A nanobody against a helical site on a Thiohalobacter histidine kinase

The target was a signal transduction histidine kinase from Thiohalobacter, possibly a single domain of the protein. Its site was a largely helical surface where nonpolar Met44, Leu70, Leu75 and Phe78 lay among polar Arg41, Asn71 and Glu79.

Target sequence: MNRPSTNTAVTAEHPHRDVLEAALMYLMTRYTQKPCPGLARGIMHHLQMLLAHPDLADSPVDRSAYESLLNDWGLIAFEHNCPVHAAGAAGQSMH

Starting nanobody: DVQLQASGGGSVQAGGSLRLSCVASQNTLTPIVAGWYRQVPGSQRERVALIGLKNTNYAGSVEGRFTISRDNAKNSIYLQMNNLKPEDSAVYYCRALFDHVYWGQGTQVTVSS

This is the structural model for those sequences.
């Protein structure tokens, strides 16, 4: 989308690419200070939004970089929820 | 709200093969990461194989014998298990990351010597 002057609106569904990238960098920095699963999932979510963003349509290098980051941060988030010691298949409903 | 259903377990002689399947209830989502874990009674679940967007990873004890794969059109994740050994006997669980991490119900694999 063309961003006309000062009152450029982020649509209700689609934050500007710049906003997503700034949030991503902030969350990654926060993660290095205090790793937690919520930050890892938040990072993953912002990467998904970036990969779906129309502004990346003509940016194959940027898309490839974000895909690699999503793979890495997906694994990080996955490992934070690493296996429960619960009573296996005979146990309770999972949560 | 995603449900994972694991199947394909059974009894097989050592050296045999089995193929496990894990089907997700929401067919519009592709997992970012998925995997197979196994558990012997009295032990913690151990990771067997993972599949991400770009790569796979295997426990050393199964590398070369097991293959994880996915079919996104069928919302399915598979574990092809070849050259099975008695120590592979366990309950096998699938696990997948979509918006959150979900576990499937287990499927029993029993390998006789």
């Amino acid at each position: 989308m063309n961003r006309p002057s000062t009152n450029t609106a982020v649509t209700a569904e689609h934050p500007h690419r710049d906003v997503l990238e700034a949030a991503l960098m902030y969350l990654m920095t926060r993660y290095t200070q205090k790793p937690c699963p919520g930050l890892a999932r938040g990072i993953m979510h912002h990467l998904q939004m970036l990969l779906a963003h129309p502004d990346l349509a003509d940016s194959p290098v940027d898309r490839s970089a974000y895909e690699s980051l999503l793979n890495d941060w997906g694994l990080i988030a996955f490992e934070h929820n690493c296996p429960v010691h619960a009573a296996g298949a005979a146990g309770q409903s999972m949560h | 709200d995603v449900q994972l259903q694991a199947s394909g377990g059974g009894s097989v002689q050592a050296g045999g093969s089995l193929r496990l399947s894990c089907v997700a209830s929401q067919n519009t989502l592709t997992p970012i990461v998925a995997g197979w874990y196994r558990q012997v009674p009295g032990s913690q679940r151990e990771r067997v194989a993972l599949i991400g967007l770009k790569n796979t990873n295997y426990a050393g004890s199964v590398e070369g014998r097991f293959t994880i794969s996915r079919d996104n059109a069928k919302n399915s994740i598979y574990l092809q298990m070849n050259n099975l050994k008695p120590e592979d006997s366990a309950v096998y669980y699938c696990r997948a990351l979509f918006d959150h991490v979900y576990w499937g119900q287990g499927t029993q694999v029993t390998v006789s010597s």

Residues were numbered sequentially along each chain, without an antibody numbering scheme. All structures and binding effects were computed, and none was measured.

In the starting model, the nanobody's CDR1 and CDR3 loops covered target Met44 and Phe78, CDR2 lay against target Asn71, and framework Arg47 formed a salt bridge with target Glu79. Each mutant was compared with its parent, the best design up to that point.

V33P/N55T/L97T gave a predicted loss, and the complex could not be modelled reliably. The parent's Val33 (CDR1) and Leu97 (CDR3) both rested against target Gly74 and Phe78, while its Asn55 (CDR2) was peripheral. Proline restricts the backbone and threonine is smaller and more polar than leucine, so either could have disturbed this nonpolar contact.

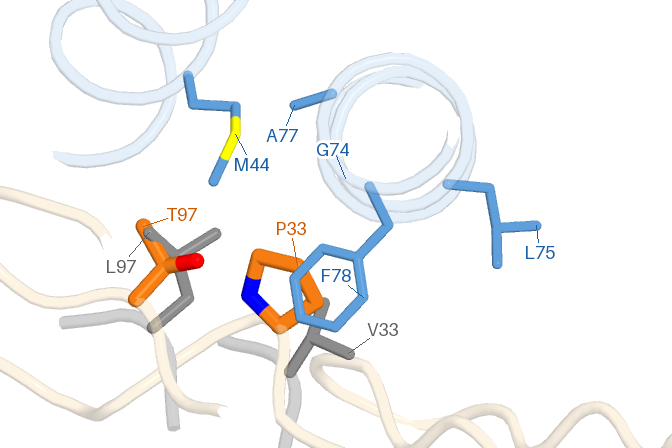
V33P and L97T near target Met44, Gly74, Leu75 and Phe78, with old side chains gray, new ones orange and target residues blue. In every panel, a dashed line is a polar contact in that particular model; the text goes by what most predictions agree on, which may be fewer bonds.

I32M/A34W/D99V was predicted to diminish binding and yielded no dependable model. In the parent's CDR1, Ile32 lay against target Met44 and Leu70, and Ala34 grazed target Phe78. Tryptophan may have been too bulky there, although the mutant also lost Asp99, a CDR3 charge near target Arg41.

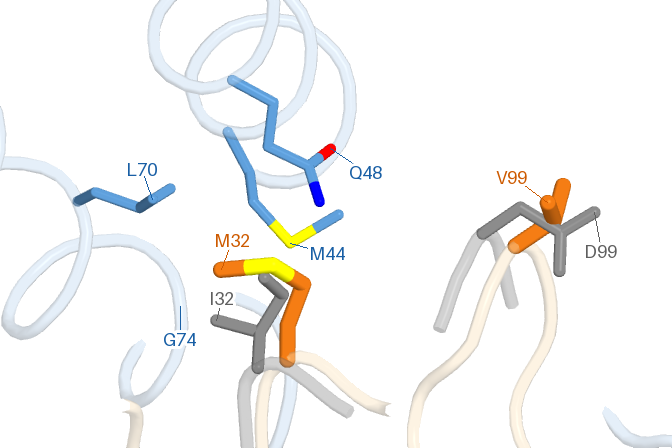
I32M and D99V near target Met44, Gln48 and Leu70.

For R95K/H100D/V101N, all in CDR3, the predicted effect was positive. The binder shifted, and its Asp100 formed a salt bridge with target Arg41, where histidine had made no steady contact. Its Asn101 hydrogen-bonded to the backbone of target Ala77, whereas valine had leaned on target Asn81. Lys95 kept arginine's bond to the backbone of target Phe78 but released target Asn81 and Cys82. The new polar pairings plausibly outweighed the lost contacts, and this mutant became the parent.

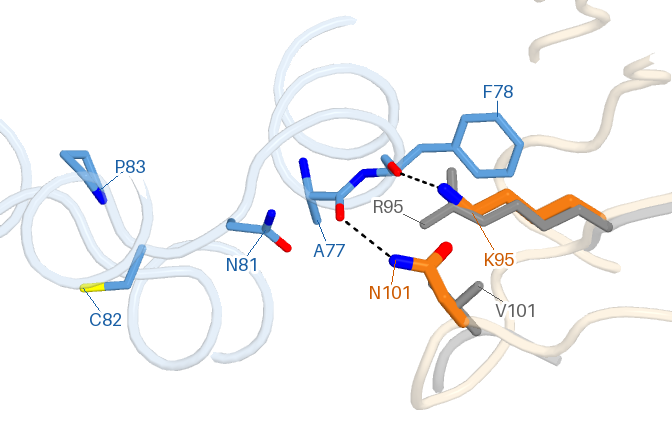
R95K and V101N near target Ala77, Phe78 and Asn81.

L97I/F98L left predicted binding essentially unchanged and was not adopted. In CDR3, Ile97 preserved leucine's contacts with target Met44, Ala77 and Phe78, though not Gly74, and residue 98 remained marginal. Both positions apparently tolerated a conservative nonpolar exchange.

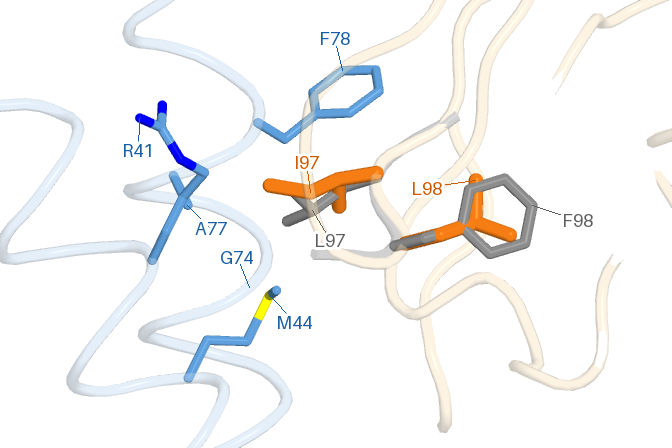
L97I and F98L near target Met44, Ala77 and Phe78, with the old binder laid onto the new pose.

A predicted loss followed from A34S/N55Y/L97F, whose placement on the target was uncertain. The parent's Ala34 and Asn55 had only skirted the site, but its Leu97 sat among target Met44, Gly74, Ala77 and Phe78. A rigid aromatic ring may have fitted that space poorly.

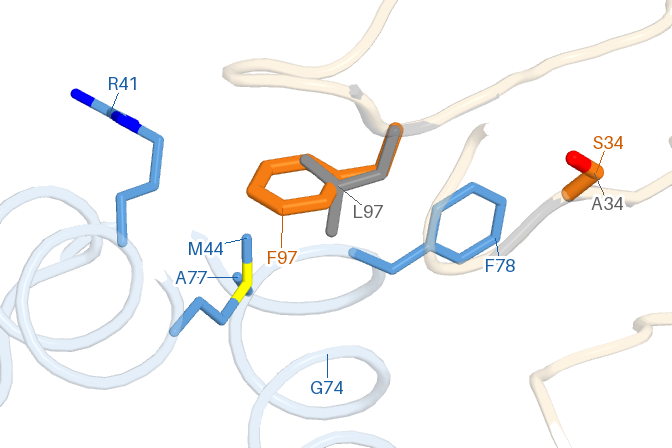
L97F and A34S near target Met44 and Phe78, with the mutant laid onto the parent's pose.

The predicted effect of T30E/K95R/D100Y was negative. The binder's Glu30 (CDR1) made no lasting contact, and Arg95 reproduced lysine's interactions with target Phe78. Tyr100 lay against target Arg41 and His95 but could not replace aspartate's salt bridge, whose removal was the likeliest cause.

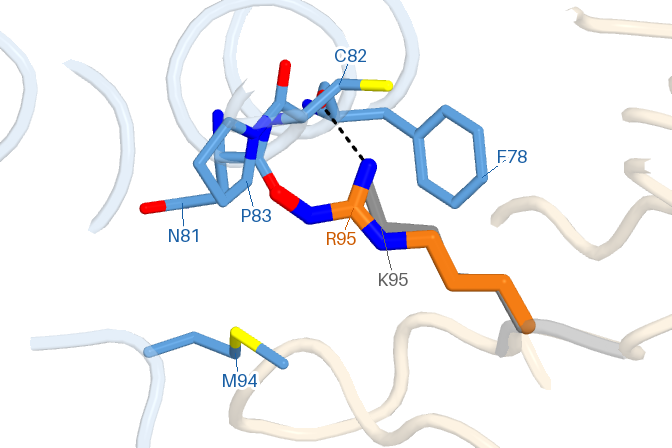
K95R near target Phe78 and Asn81, with the old binder laid onto the new pose.

K54T/K95I produced a large predicted loss and no trustworthy pose. The parent's Lys54 (CDR2) had touched target Glu67 and hydrogen-bonded to Ser68, while its Lys95 bonded to the backbone of target Phe78. Short, branched side chains probably lacked the reach for these interactions, and isoleucine has no side-chain donor.

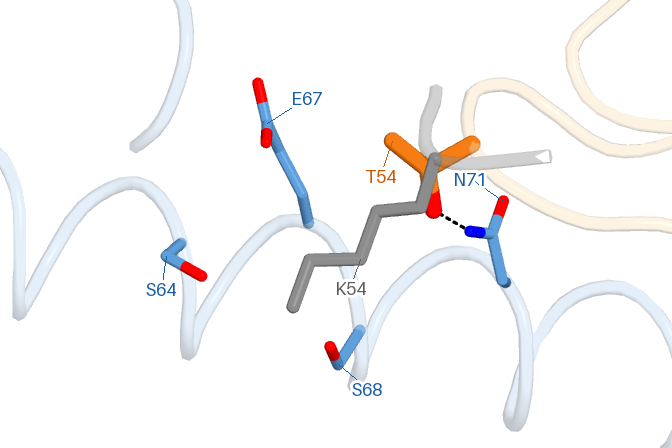
K54T near target Glu67, Ser68 and Asn71.

G35L/L97N was predicted to diminish binding sharply, again without a credible complex. The parent's Gly35 (CDR1) lay close to target Phe78, perhaps leaving little room for leucine. Asparagine at binder position 97 would also have put a polar amide into a nonpolar patch.

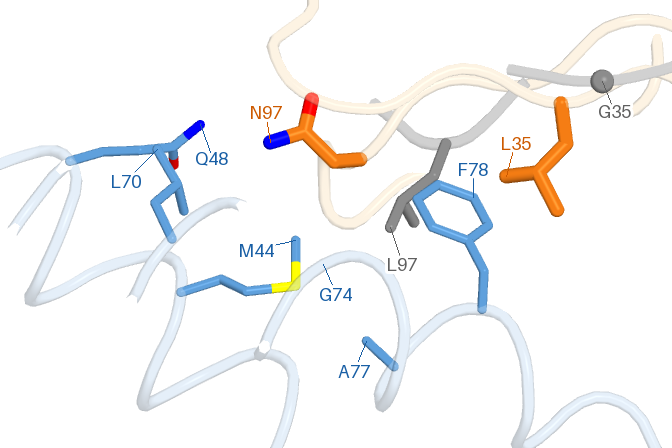
L97N and G35L near target Met44, Gly74 and Phe78.

G52S/L97I brought a predicted gain and was carried forward. Where the binder's Gly52 (CDR2) had hardly reached target Asn71, serine hydrogen-bonded to it and also met target Leu75. Ile97 behaved as before, and binder Lys54 lost contact with target Glu67. Because L97I had appeared in a neutral mutant, the small hydroxyl side chain was the more likely contributor, although it was never tested alone.

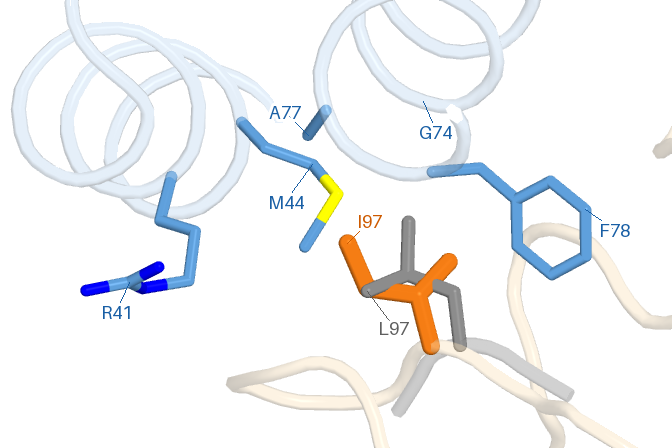
L97I near target Met44, Ala77 and Phe78.

With L50I/K95R/N101R the predicted effect was strongly negative, and the binding geometry was unresolved. The parent's Leu50 (CDR2) was marginal, and arginine at 95 had earlier kept lysine's contacts. Suspicion therefore fell on Arg101, which replaced the asparagine bonded to target Ala77 and added bulk and positive charge not far from target Arg41.

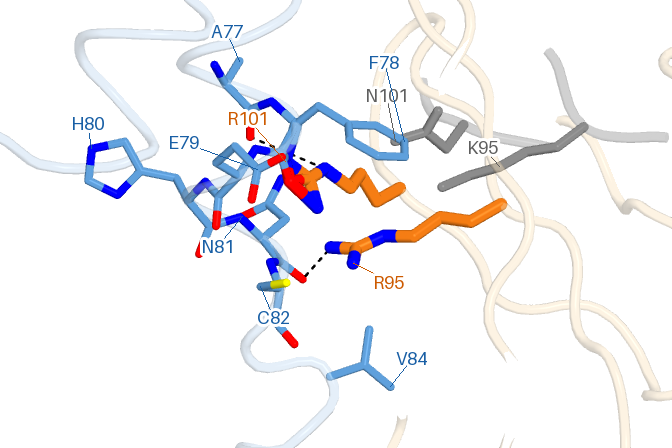
N101R and K95R near target Ala77, Phe78 and Asn81.

I32Y/G35S, both in CDR1, led to a predicted loss. Tyr32 kept isoleucine's contacts and added a hydrogen bond to target Gln48, while Ser35 pressed against target Phe78. The binder's Leu50 gained target Leu75, but its framework Tyr37 lost Phe78. The added atoms may have disturbed the fit around that ring, and new contacts were evidently no guarantee of improvement.

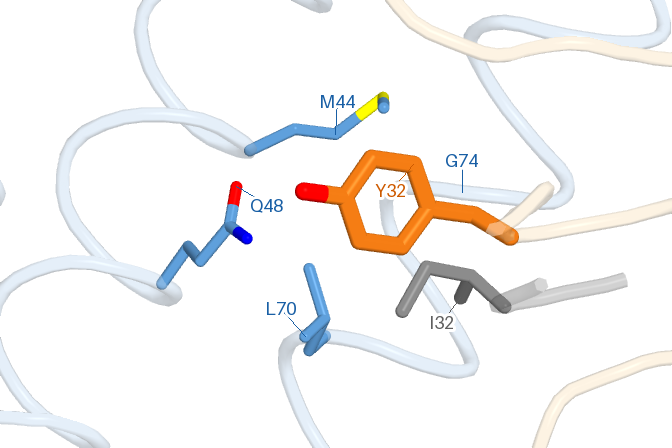
I32Y near target Met44, Gln48 and Leu70.

F98Q/N101V was predicted to diminish binding. Gln98 stayed at the fringe of the interface, but Val101 gave up asparagine's hydrogen bond to target Ala77 and its contact with Phe78. The binder's Asp100 also sat less closely against target Arg41, and its Val33 lost target Leu75, suggesting a looser fit beyond the substituted residues.

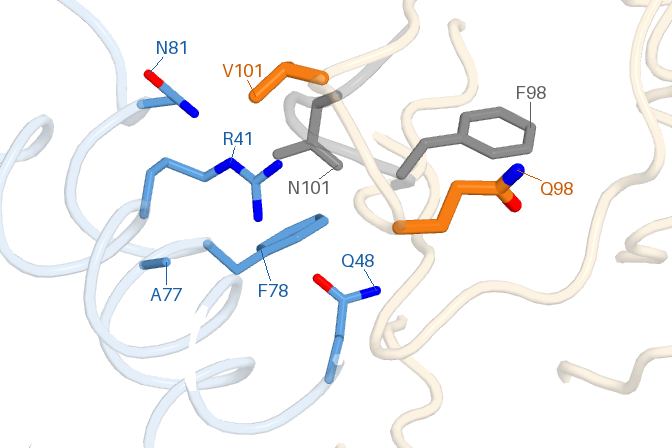
N101V and F98Q near target Arg41, Ala77 and Phe78.

I32V/D99E made no appreciable difference to predicted binding, so the parent was retained. The binder's Val32 still reached target Met44 and Leu70, and Glu99 remained as peripheral as aspartate. Each substitution preserved the chemistry of its position.

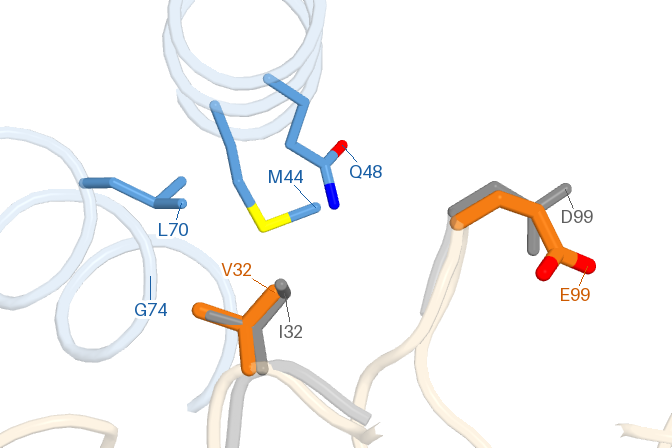
I32V and D99E near target Met44 and Leu70.

T56S/F98L was predicted to boost binding and became the parent. Binder residue 56 (CDR2) had no steady contact before or after, and Leu98 only brushed target Met44. Binder Leu50 gained contact with target Leu75, but the substituted residues offered no direct explanation.

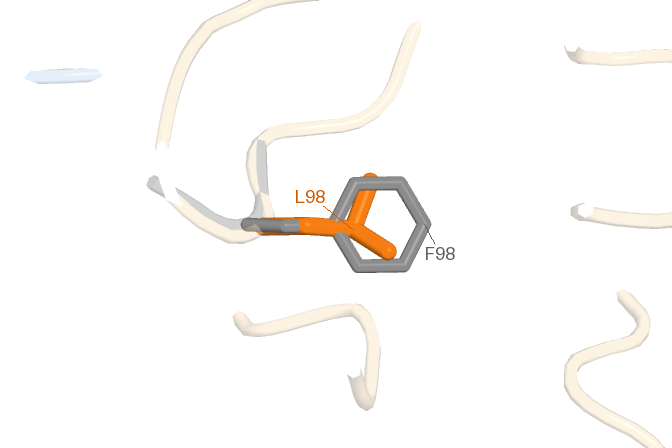
F98L, with the old binder laid onto the new pose and no target residue close enough to draw.

T28N/P31I gave a predicted gain and was kept. Neither CDR1 position engaged the target in either design, and binder Leu50 lost its contact with target Leu75. The contacts did not explain the result, though removing proline might have relaxed the loop.

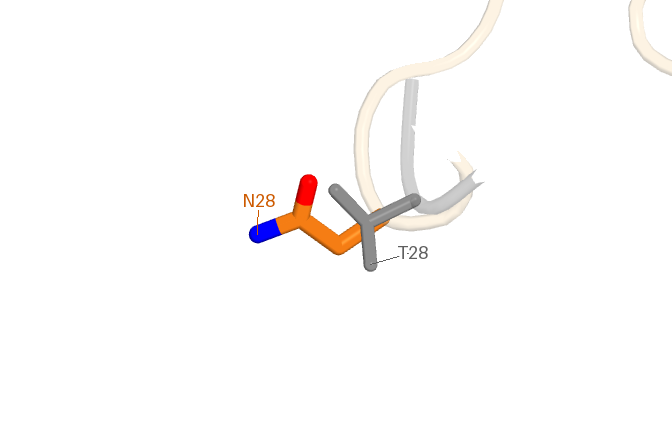
T28N, with no target residue close enough to draw.

L50R/K54T/N101Y caused a large predicted loss. The binder shifted, with its Arg50 retaining leucine's contact with target Phe78 and adding a salt bridge to Glu79. Thr54, like lysine, bonded to target Asn71, while Tyr101 kept the bond to target Ala77 and spread onto Arg41 and Asn81. The larger side chains may have displaced the binder, but these seemingly favorable contacts did not account for the loss.

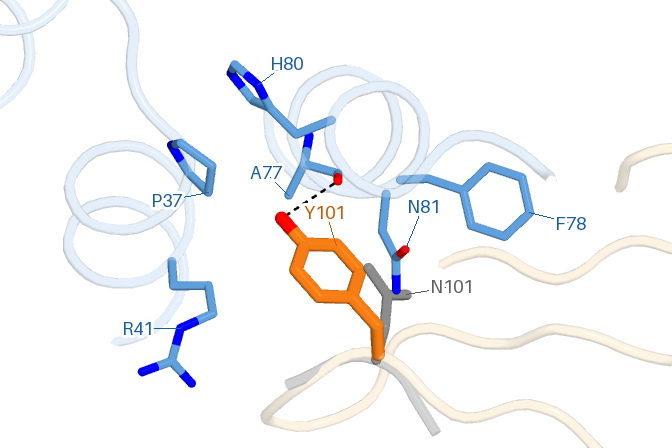
N101Y near target Arg41, Ala77 and Asn81.

The best design overall combined T28N/P31I/G52S/T56S/R95K/L97I/F98L/H100D/V101N. Its interface was modelled with confidence, and its predicted binding far exceeded that of the starting nanobody.

Final nanobody: DVQLQASGGGSVQAGGSLRLSCVASQNNLTIIVAGWYRQVPGSQRERVALISLKNSNYAGSVEGRFTISRDNAKNSIYLQMNNLKPEDSAVYYCKAILDDNYWGQGTQVTVSS

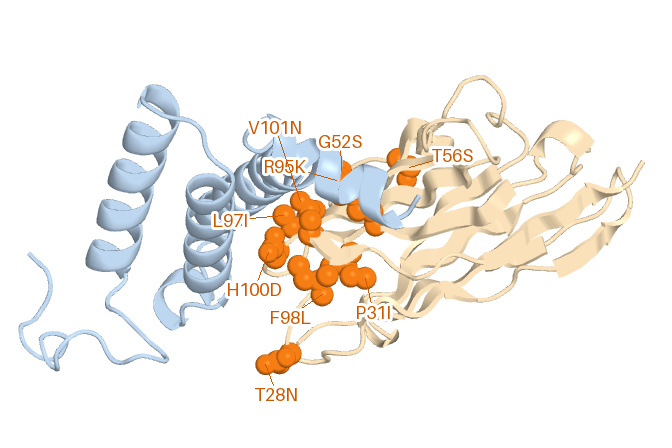
The whole final complex, with the target pale blue, the binder pale orange and side chains that differ from the start as orange spheres.

The predictions favored a closely fitted nonpolar center, with binder Val33, Tyr37, Leu50 and Ile97 around target Phe78. They accepted leucine or isoleucine at binder position 97, and isoleucine or valine at 32, beside target Leu70. Around this center they favored specific polar partners: Asp100 for target Arg41, Arg47 for target Glu79, Ser52 and the backbone of residues 53 and 54 for target Asn71, and Lys95 and Asn101 for the target backbone at Phe78 and Ala77.

Predicted losses accompanied polar or aromatic residues at binder position 97, larger residues at 34 and 35, removal of the negative charge at 100 or the positive charge at 95, and replacement of Lys54 or Asn101. Since every substitution came with others, these preferences remained inferences. Overall, the models favored modestly sized, chemically matched side chains over bulky ones that merely added contacts.